The starting design is a helical minibinder of 74 residues, set against a patch of loops and strands on a GCN5-related N-acetyltransferase from Eubacteriales. Nothing here is measured at the bench: the structures and the effect of each replacement are all computed predictions.

Target sequence: MRTPILETERLLLRPLTSADAGAAFHNWSGDREATKYMRWELHQTVEDARAWLAREEKNVMSDTAYNWGFVLKTAGELIGSGGLFYTRKHDMMELGYILARSQWKQGLATEAARSIVEFANHTLRLSQLFCCHAVENTASGNVMRKVGFVYQNDGMYSSFDGKRMFRCKEYVLRFADAEPPC

Starting design: METPKEEFLYAIDELFRMNGKSAYDEFKEILDKAEKDGKKFSEKDFKKLGEEVLKYLKENGPDKLEEWFKEKVK

The predicted pose of the binder on its target:
């Protein structure tokens, strides 16, 4: 389905476009600390962000990837991205997100994640979601637990180029009603 | 336990979050044919292939990746 707009108290979650490349690069995708635990590589130029966002635009109708830009409603500023992405390895939709460093520790990741989890449950009618975080990324673990993810096991993941390796904690959120609502 | 081949295929599939037929199946078919034709791939070979795919994508985009990969593994 088309990735819909979602709204929270402080955020508008909307599909990303290639016009967002400058803001994305400046605010998170070109920031080494914000991207430290991501599987994808740090963007070196705005053109890297533009190429990524051109692919995201082509995926707006996808049933296997839903990616939102996170916009602060008060300032109209694009401050992050995240969504749901099918992972064949676990055969589940996976929650992932990233925020601009200036916006950390304000509950915005939890707020965005709750909205995305609600979409997964009520609109997509999924039975469960996967997520993981590097063991050193304890803030991400706090977000996952706050939105209802339950620790399952330790694991490992690497960056797509295989050069960065992380020990991680893996979580599953099981929706209380595993059967269709009707 | 994932084999090096499976790890490579999972990574490609995650890079291509396209609807419908997955990159996993398409690239698996290419590798299976190359192996049937006598090619052998070590763990080191799959890591190198992963790096080359990422480089190709950055320089050329995804549109002809499958055609390029077919030639790469011949």
């Amino acid at each position: 389905m088309r990735t819909p707009i979602l709204e929270t108290e402080r955020l508008l979650l909307r599909p990303l476009t290639s016009a967002d490349a400058g803001a994305a690069f400046h605010n998170w995708s070109g920031d080494r600390e914000a991207t430290k635990y991501m599987r994808w590589e740090l963007h070196q130029t705005v053109e890297d962000a533009r190429a990524w966002l051109a692919r995201e635009e082509k995926n707006v109708m996808s049933d296997t990837a839903y990616n939102w830009g996170f916009v602060l409603k008060t300032a109209g500023e694009l401050i992050g991205s995240g969504g749901l992405f099918y992972t064949r390895k676990h055969d589940m939709m996976e929650l992932g997100y990233i925020l601009a460093r200036s916006q950390w520790k304000q509950g915005l990741a939890t707020e965005a994640a709750r909205s995305i989890v609600e979409f997964a449950n009520h609109t997509l009618r999924l039975s469960q979601l996967f997520c993981c975080h590097a063991v050193e990324n304890t803030a991400s673990g706090n977000v996952m637990r706050k939105v209802g993810f339950v620790y399952q096991n330790d694991g490992m993941y690497s960056s797509f180029d295989g050069k960065r390796m992380f020990r991680c904690k893996e979580y599953v959120l099981r929706f209380a009603d595993a059967e269709p609502p009707c | 336990m994932e084999t090096p081949k499976e790890e490579f295929l999972y990574a490609i599939d995650e890079l291509f979050r396209m609807n419908g037929k997955s990159a996993y199946d398409e690239f698996k078919e290419i590798l299976d044919k190359a192996e049937k034709d006598g090619k052998k791939f070590s763990e080191k070979d799959f890591k190198k292939l992963g790096e080359e795919v990422l480089k190709y994508l950055k320089e050329n985009g995804p549109d002809k990746l499958e055609e390029w990969f077919k030639e790469k593994v011949k």

Helix 1 of the binder supplies much of the interface. Its Tyr10 lies against target Arg88 and Lys89, its Glu14 forms a salt bridge with target Arg39, and both Glu14 and Leu15 rest on target Phe160. In the loop that follows, binder Arg17 leans on target Phe85 and binder Ser22 hydrogen-bonds to target Arg88. Helix 2 meets the same arginine, with Tyr24 alongside it and Asp25 pairing with its charge. From helix 3, Leu54 reaches target Phe160 and Asp161. This is the first reference, meaning the best design so far, on which each new design is built and against which it is judged.

Design 1 makes the replacements Asn19→Asp and Leu54→Tyr. Predicted binding strength seems higher than for the reference. Tyr54 keeps the leucine's contacts with target Phe160 and Asp161 and extends to target Glu41, lying against it and hydrogen-bonding to its backbone. In the binder loop, Asp19 grazes target Asn59 where the asparagine had no lasting contact, and Arg17 gains a hydrogen bond to the backbone of target Tyr86. The longer, hydroxyl-tipped tyrosine is a plausible source of the gain, though the two replacements are not separated. Both carry forward into the new reference.

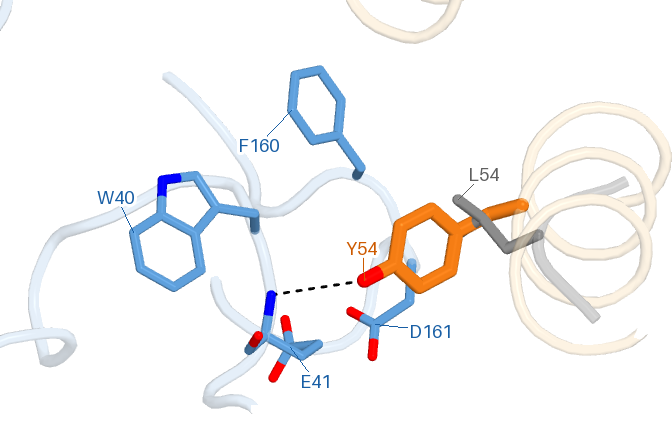
Leu54→Tyr beside target Trp40, Glu41, Phe160 and Asp161, with the old side chain gray, the new one orange and target residues blue. The close-ups each come from a single predicted structure, whose polar contacts are dashed; the text counts only contacts that most of the models share.

Design 2 combines Tyr10→Met with Glu51→Arg. Computed affinity turns out far lower, and the reference stands. The binder has no reliable placement, so only the old contacts can guide an explanation. Methionine lacks the broad ring that lay against target Arg88 and Lys89, and the helix 3 replacement reverses a charge at the fringe of target Asp161. Either could contribute.

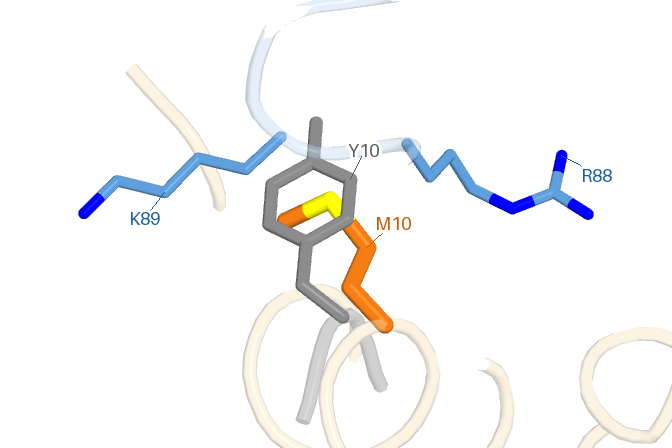
Tyr10→Met with target Arg88 and Lys89.

Design 3 carries Glu14→Arg and Arg17→Leu. Modelled binding is much weaker, with no trustworthy pose, and neither replacement is kept. The first puts a positive charge where an acid paired with target Arg39, which would be expected to repel. The second removes the arginine that hydrogen-bonded to the backbone of target Tyr86, something a leucine side chain cannot do.

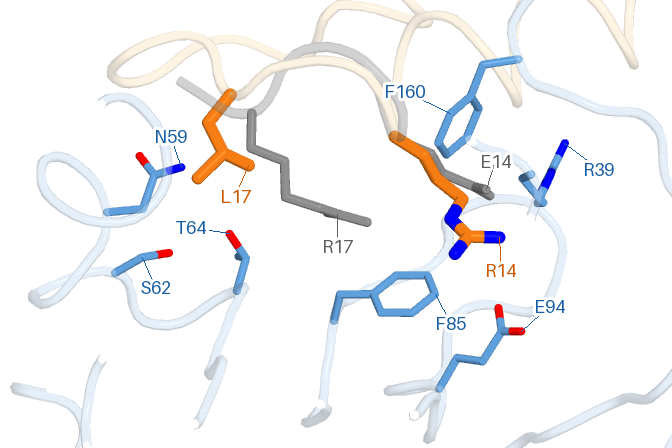
Glu14→Arg and Arg17→Leu among target residues including Arg39, Phe85, Glu94 and Phe160.

Design 4 introduces Glu2→His and Ala11→Ile. Predicted binding stays about where it was, so the reference does not change. Near the binder's N-terminus, histidine rests on target Lys89 just as glutamate did. On helix 1, isoleucine adds target Ser158 to the alanine's glancing contacts with target Arg39 and Phe160. The extra bulk appears to find no firm seat.

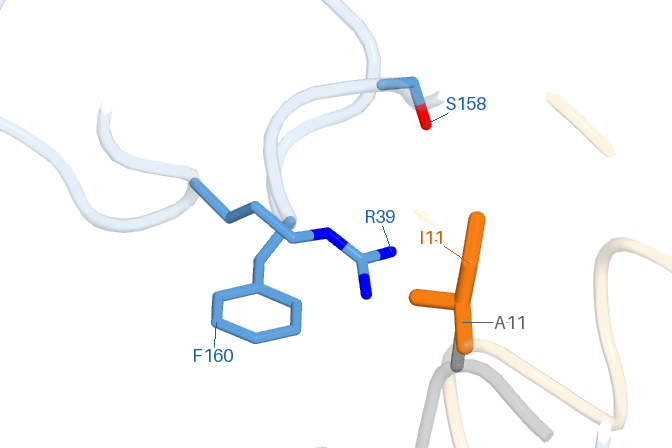
Ala11→Ile near target Arg39, Ser158 and Phe160.

Design 5 tries Leu15→Tyr and Tyr24→Gln on the target: a large predicted impairment. The binder's position becomes uncertain, and the pair is dropped. Tyrosine may be too large for the place Leu15 occupied against target Phe160, while glutamine gives up the aromatic face that Tyr24 offered target Arg88. Since two parts of the interface change together, the loss cannot be assigned to one.

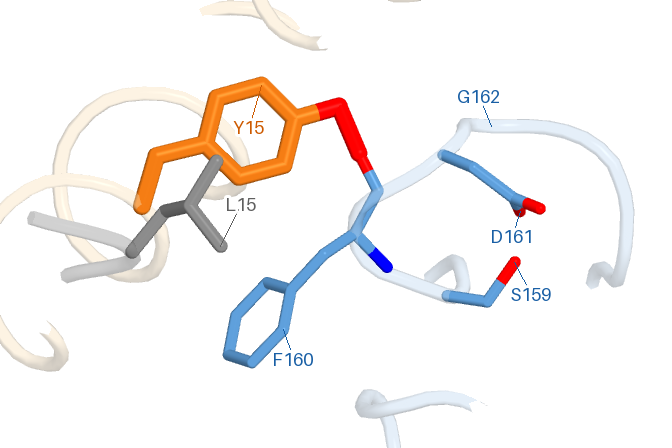
Leu15→Tyr beside the target loop from Ser159 to Gly162.

Design 6 pairs Tyr24→Leu with Tyr54→Met. Computed binding strength seems far below that of the reference, which is retained. No dependable pose emerges. Both new side chains are hydrophobic, but leucine has no flat ring to lay along target Arg88, and methionine has no hydroxyl to offer the backbone of target Glu41. Hydrophobicity alone appears insufficient at one or both positions.

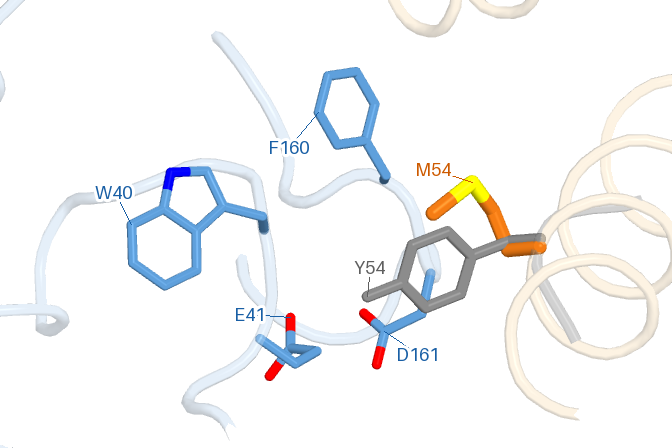
Tyr54→Met, laid onto the earlier design's pose, with target Trp40, Glu41, Phe160 and Asp161.

Design 7 makes Tyr10→Asp and Glu14→Tyr. Predicted affinity comes out much lower, the binder cannot be placed with confidence, and the design is set aside. Helix 1 still has a ring and an acid at these positions, but in exchanged order. Target Arg39 loses its charged partner, and a short aspartate, though complementary in charge, probably cannot cover target Arg88 and Lys89 as the ring did.

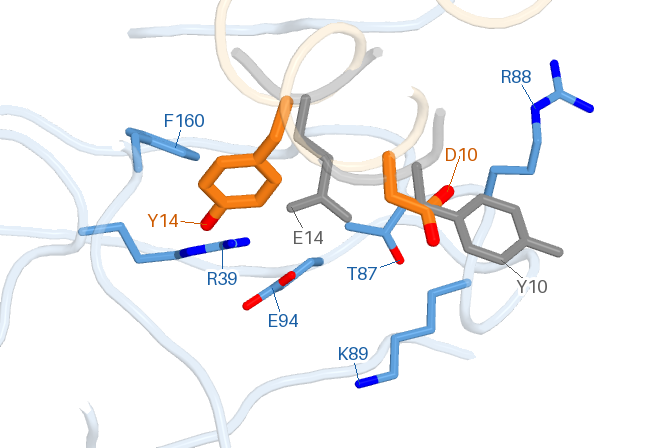
Glu14→Tyr and Tyr10→Asp with target residues including Arg39, Arg88, Lys89 and Phe160.

Design 8 contains Tyr10→Gln and Asp19→Leu. Binding is predicted to be far weaker, and the reference holds. Again there is no settled pose to inspect. Binder Asp19 only brushed target Asn59, so losing the ring against target Arg88 and Lys89 looks the likelier cause, although leucine could also disturb the binder loop.

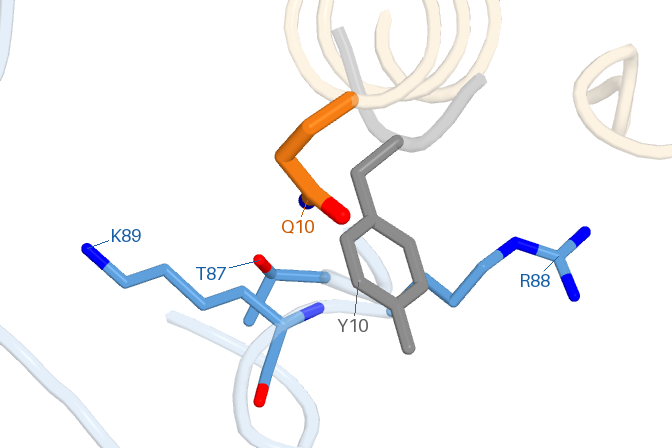
Tyr10→Gln beside target Thr87, Arg88 and Lys89.

Design 9 combines Glu14→Asp with Ala23→Ile. Modelled binding goes up by a large margin. Asp14 preserves the salt bridge to target Arg39 and the contact with target Phe160, and adds a hydrogen bond to target Thr87. Binder Asp19 also gains a backbone hydrogen bond to target Asn59. An acid shorter by one carbon may let helix 1 sit more snugly. Position 23 on helix 2 has no consistent target contact before or after, but isoleucine could act within the binder, so the credit stays with the pair. This design becomes the reference.

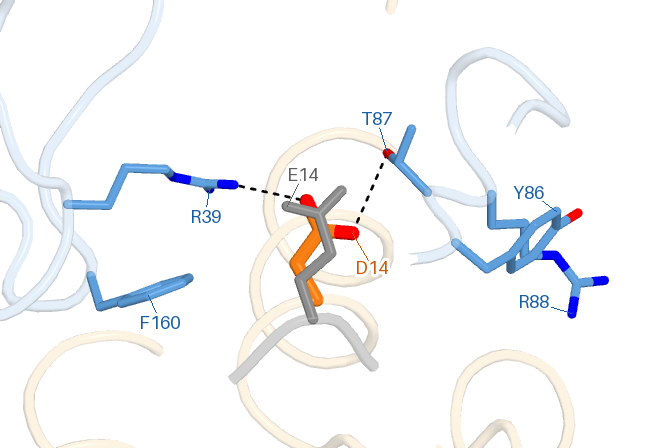
Glu14→Asp among target Arg39, Tyr86, Thr87, Arg88 and Phe160.

Design 10 tries Tyr10→Trp and Met18→Phe: a severe impairment in the prediction, and neither is kept. The model finds no convincing placement. Tryptophan remains aromatic but may not fit the tyrosine's place at target Arg88 and Lys89. Phenylalanine puts a rigid ring in the binder loop where flexible methionine only skimmed target Asn59, so crowding is possible there too.

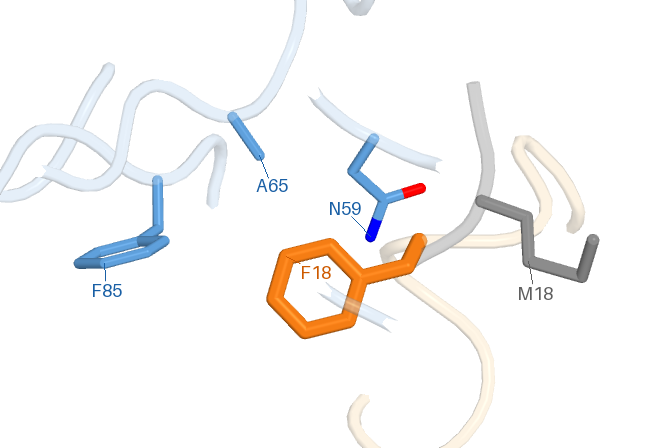
Met18→Phe near target Asn59, Ala65 and Phe85.

Design 11 carries Met18→Gly and Gly50→Val. Predicted binding strength seems higher than for the reference. The pose shifts, and Gly18 makes a backbone hydrogen bond to target Ser62 in place of the methionine's faint contact with target Asn59. Removing the side chain may let the loop approach more closely. On helix 3, Val50 lightly touches target Phe160, Asp161 and Gly162, where glycine grazed only Phe160.

The shift involves trades. Binder Asp13 settles against target Arg88 and binder Asp14 against target Arg39, while binder Arg17 comes close to the like charge of Arg39. The hydrogen bonds to target Thr87 and Asn59 disappear, as does the salt bridge from binder Asp25 to target Arg88. Both replacements carry forward as the reference.

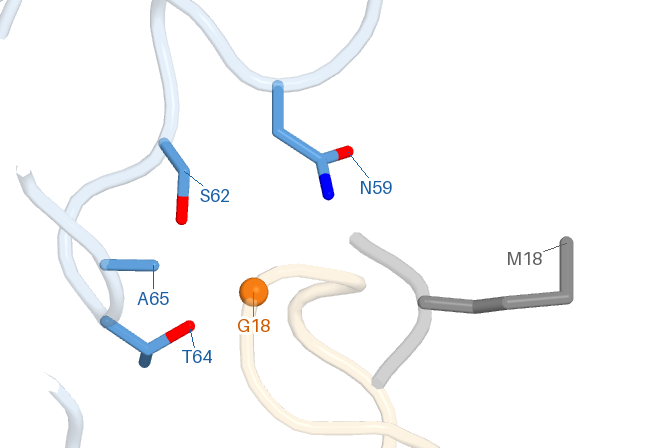
Met18→Gly, with the old binder laid onto the new pose, beside target Asn59, Ser62, Thr64 and Ala65.

Design 12 introduces Asp14→Leu and Gly20→Asn. Computed affinity turns out far lower, so the reference stays. Leu14 lies against target Arg39 and Phe160 but cannot form the aspartate's salt bridge, and Asn20 loses the glycine's slight contact with target Thr64. The loop's contacts also rearrange: binder Arg17 leaves target Arg39, exchanges a salt bridge with target Glu94 for one with target Glu56, and meets target Thr64 and Ala65, while Gly18 loses its bond to target Ser62. The missing charge pair and the altered loop may both matter.

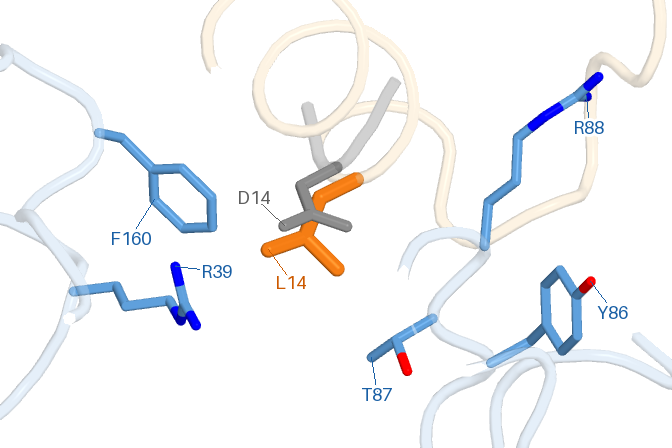
Asp14→Leu with target Arg39, Tyr86, Thr87, Arg88 and Phe160.

Design 13 makes Val50→Leu and Leu65→Phe. Modelled binding is weaker, and the pair is dropped. Leu50 sits more firmly on target Asp161 and Gly162 than valine did, while binder position 65, on helix 4, remains out of steady contact. Target Arg88 switches its salt bridge from binder Asp13 to Asp25. These contacts do not clearly explain the decline.

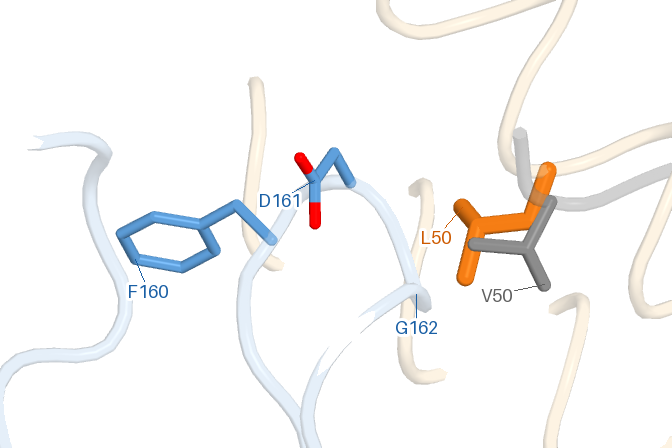
Val50→Leu beside target Phe160, Asp161 and Gly162.

Design 14 pairs Tyr10→Glu with Arg17→Gln. Predicted binding goes down sharply, leaving no reliable pose and the reference unchanged. In the reference, Arg17 rests on target Phe85, hydrogen-bonds to the backbone of target Tyr86 and pairs with target Glu94. Shorter, neutral glutamine is unlikely to do all of that, even if it eases the repulsion from target Arg39. The ring against target Arg88 and Lys89 is lost at the same time.

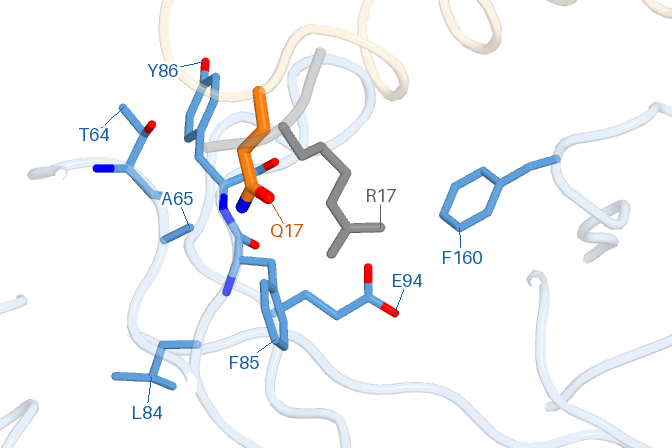
Arg17→Gln, laid onto the earlier design's pose, with target residues including Phe85, Tyr86 and Glu94.

Design 15 tries Ala11→Thr and Phe16→Met, both on helix 1: a predicted impairment, and neither carries forward. Thr11 brushes target Arg39, Ser158 and Phe160, which alanine does not steadily reach in this pose. Binder Arg17 moves away from target Arg39 and loses its salt bridge to target Glu94, although binder Glu2 gains one with target Lys89, Asp14 regains target Thr87 and Val50 settles on target Asp161. Neither residue at position 16 engages the target, so altered packing inside the binder is possible. The mixed contacts leave the cause open.

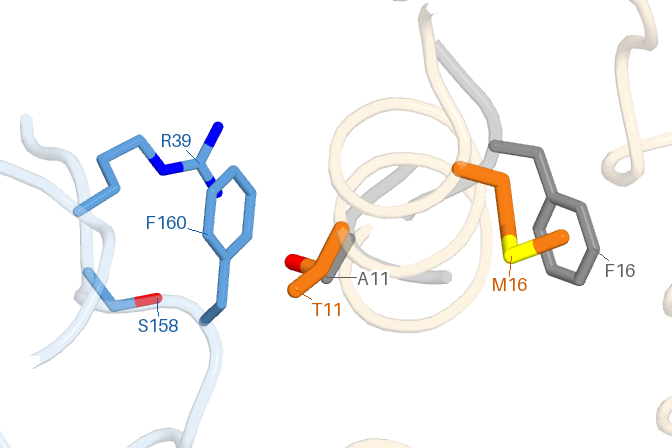
Ala11→Thr and Phe16→Met with target Arg39, Ser158 and Phe160.

Design 16 contains Tyr10→His and Glu51→Gln. Computed binding strength seems lower than for the reference, which remains in place. The partners are the same before and after: target Arg88 and Lys89 for position 10, and target Gly162 and Lys163 for position 51. Any explanation is therefore tentative. Histidine offers a smaller ring, and glutamine removes a negative charge next to a lysine.

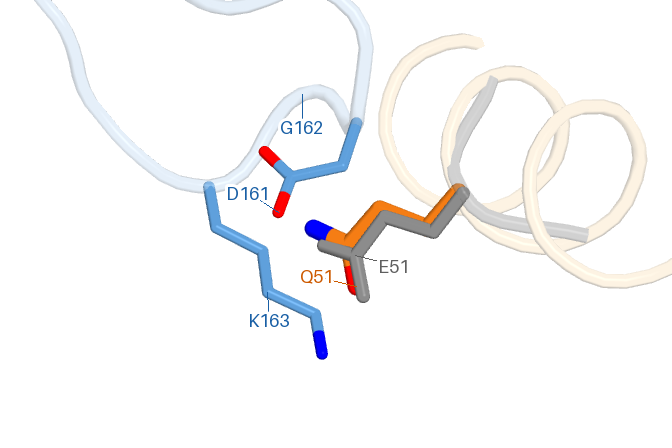
Glu51→Gln near target Asp161, Gly162 and Lys163.

Design 17 combines Tyr10→Phe with Asp14→His. Predicted affinity turns out much lower, with the binder's placement unresolved, and the design is not kept. Phenylalanine removes only a hydroxyl from the ring at target Arg88 and Lys89, whereas histidine removes the charge that paired with target Arg39. The latter is the larger chemical change, but this design cannot show that the hydroxyl is dispensable.

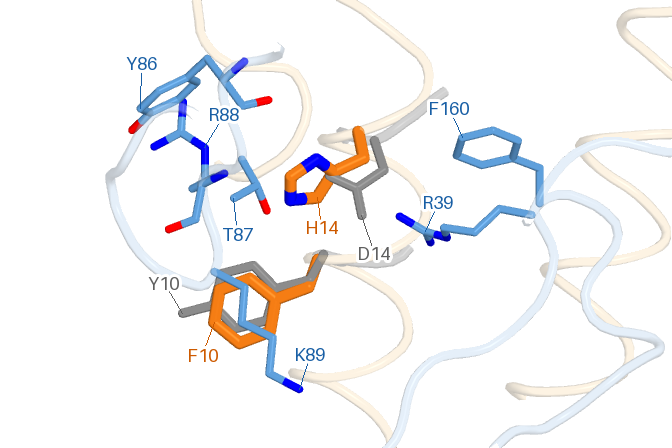
Asp14→His and Tyr10→Phe, laid onto the earlier design's pose, with target residues including Arg39, Arg88 and Lys89.

Design 18 carries Glu7→Gln and Tyr24→Asp. Modelled binding is far weaker, no pose is well supported, and the reference stands. Glutamine neutralizes the helix 1 acid that formed a salt bridge with target Lys89, and aspartate removes the ring beside target Arg88. Glutamine and leucine at position 24 also accompanied large losses, which suggests that the ring matters, though it is never replaced alone.

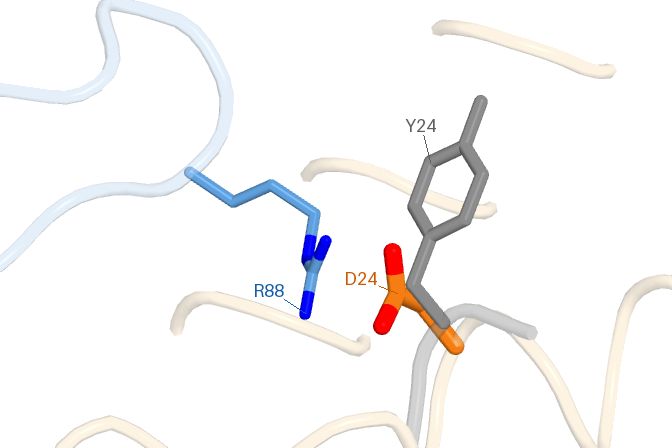
Tyr24→Asp, laid onto the earlier design's pose, beside target Arg88.

The best design overall is design 11, which carries Glu14→Asp, Met18→Gly, Asn19→Asp, Ala23→Ile, Gly50→Val and Leu54→Tyr. It is predicted to bind far better than the starting design, and its interface is modelled with confidence.

Final design: METPKEEFLYAIDDLFRGDGKSIYDEFKEILDKAEKDGKKFSEKDFKKLVEEVYKYLKENGPDKLEEWFKEKVK

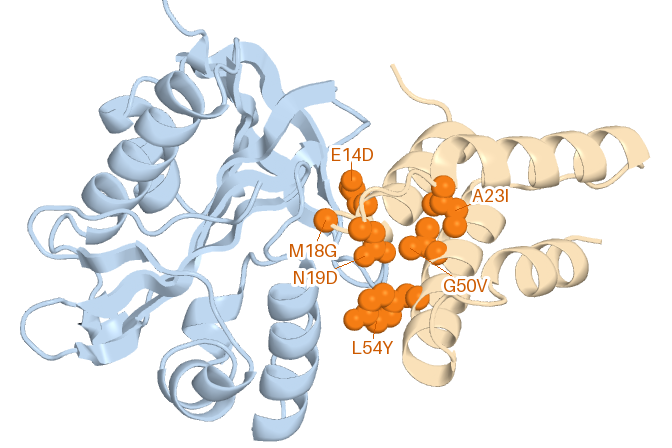
The whole final complex, with the target pale blue, the binder pale orange and the side chains that differ from the start as orange spheres.

The predictions favor a binder that meets this target's basic residues with both acids and aromatic rings, with the caution that every replacement is tested as part of a pair. Binder position 14 appears to need an acid for target Arg39, with aspartate in the best design. Binder Glu7 and Asp13 pair with target Lys89 and Arg88 respectively, while tyrosines at positions 10 and 24 lie along Arg88. In the binder loop, the favored residues are arginine at 17, reaching target Phe85, Tyr86 and Glu94, and glycine at 18, whose backbone bonds to target Ser62. The target loop from Phe160 to Lys163 is covered by binder Leu15, Glu51 and Tyr54, with a modest valine at 50 alongside.

The same predictions argue against neutral or positive residues at position 14, against giving up Arg17, and against replacing Tyr10 or Tyr24, even with an acid that matches the target's charge. Larger side chains at binder positions 15 and 18, or leucine at 50, also accompany weaker predicted binding, so added bulk is best avoided there.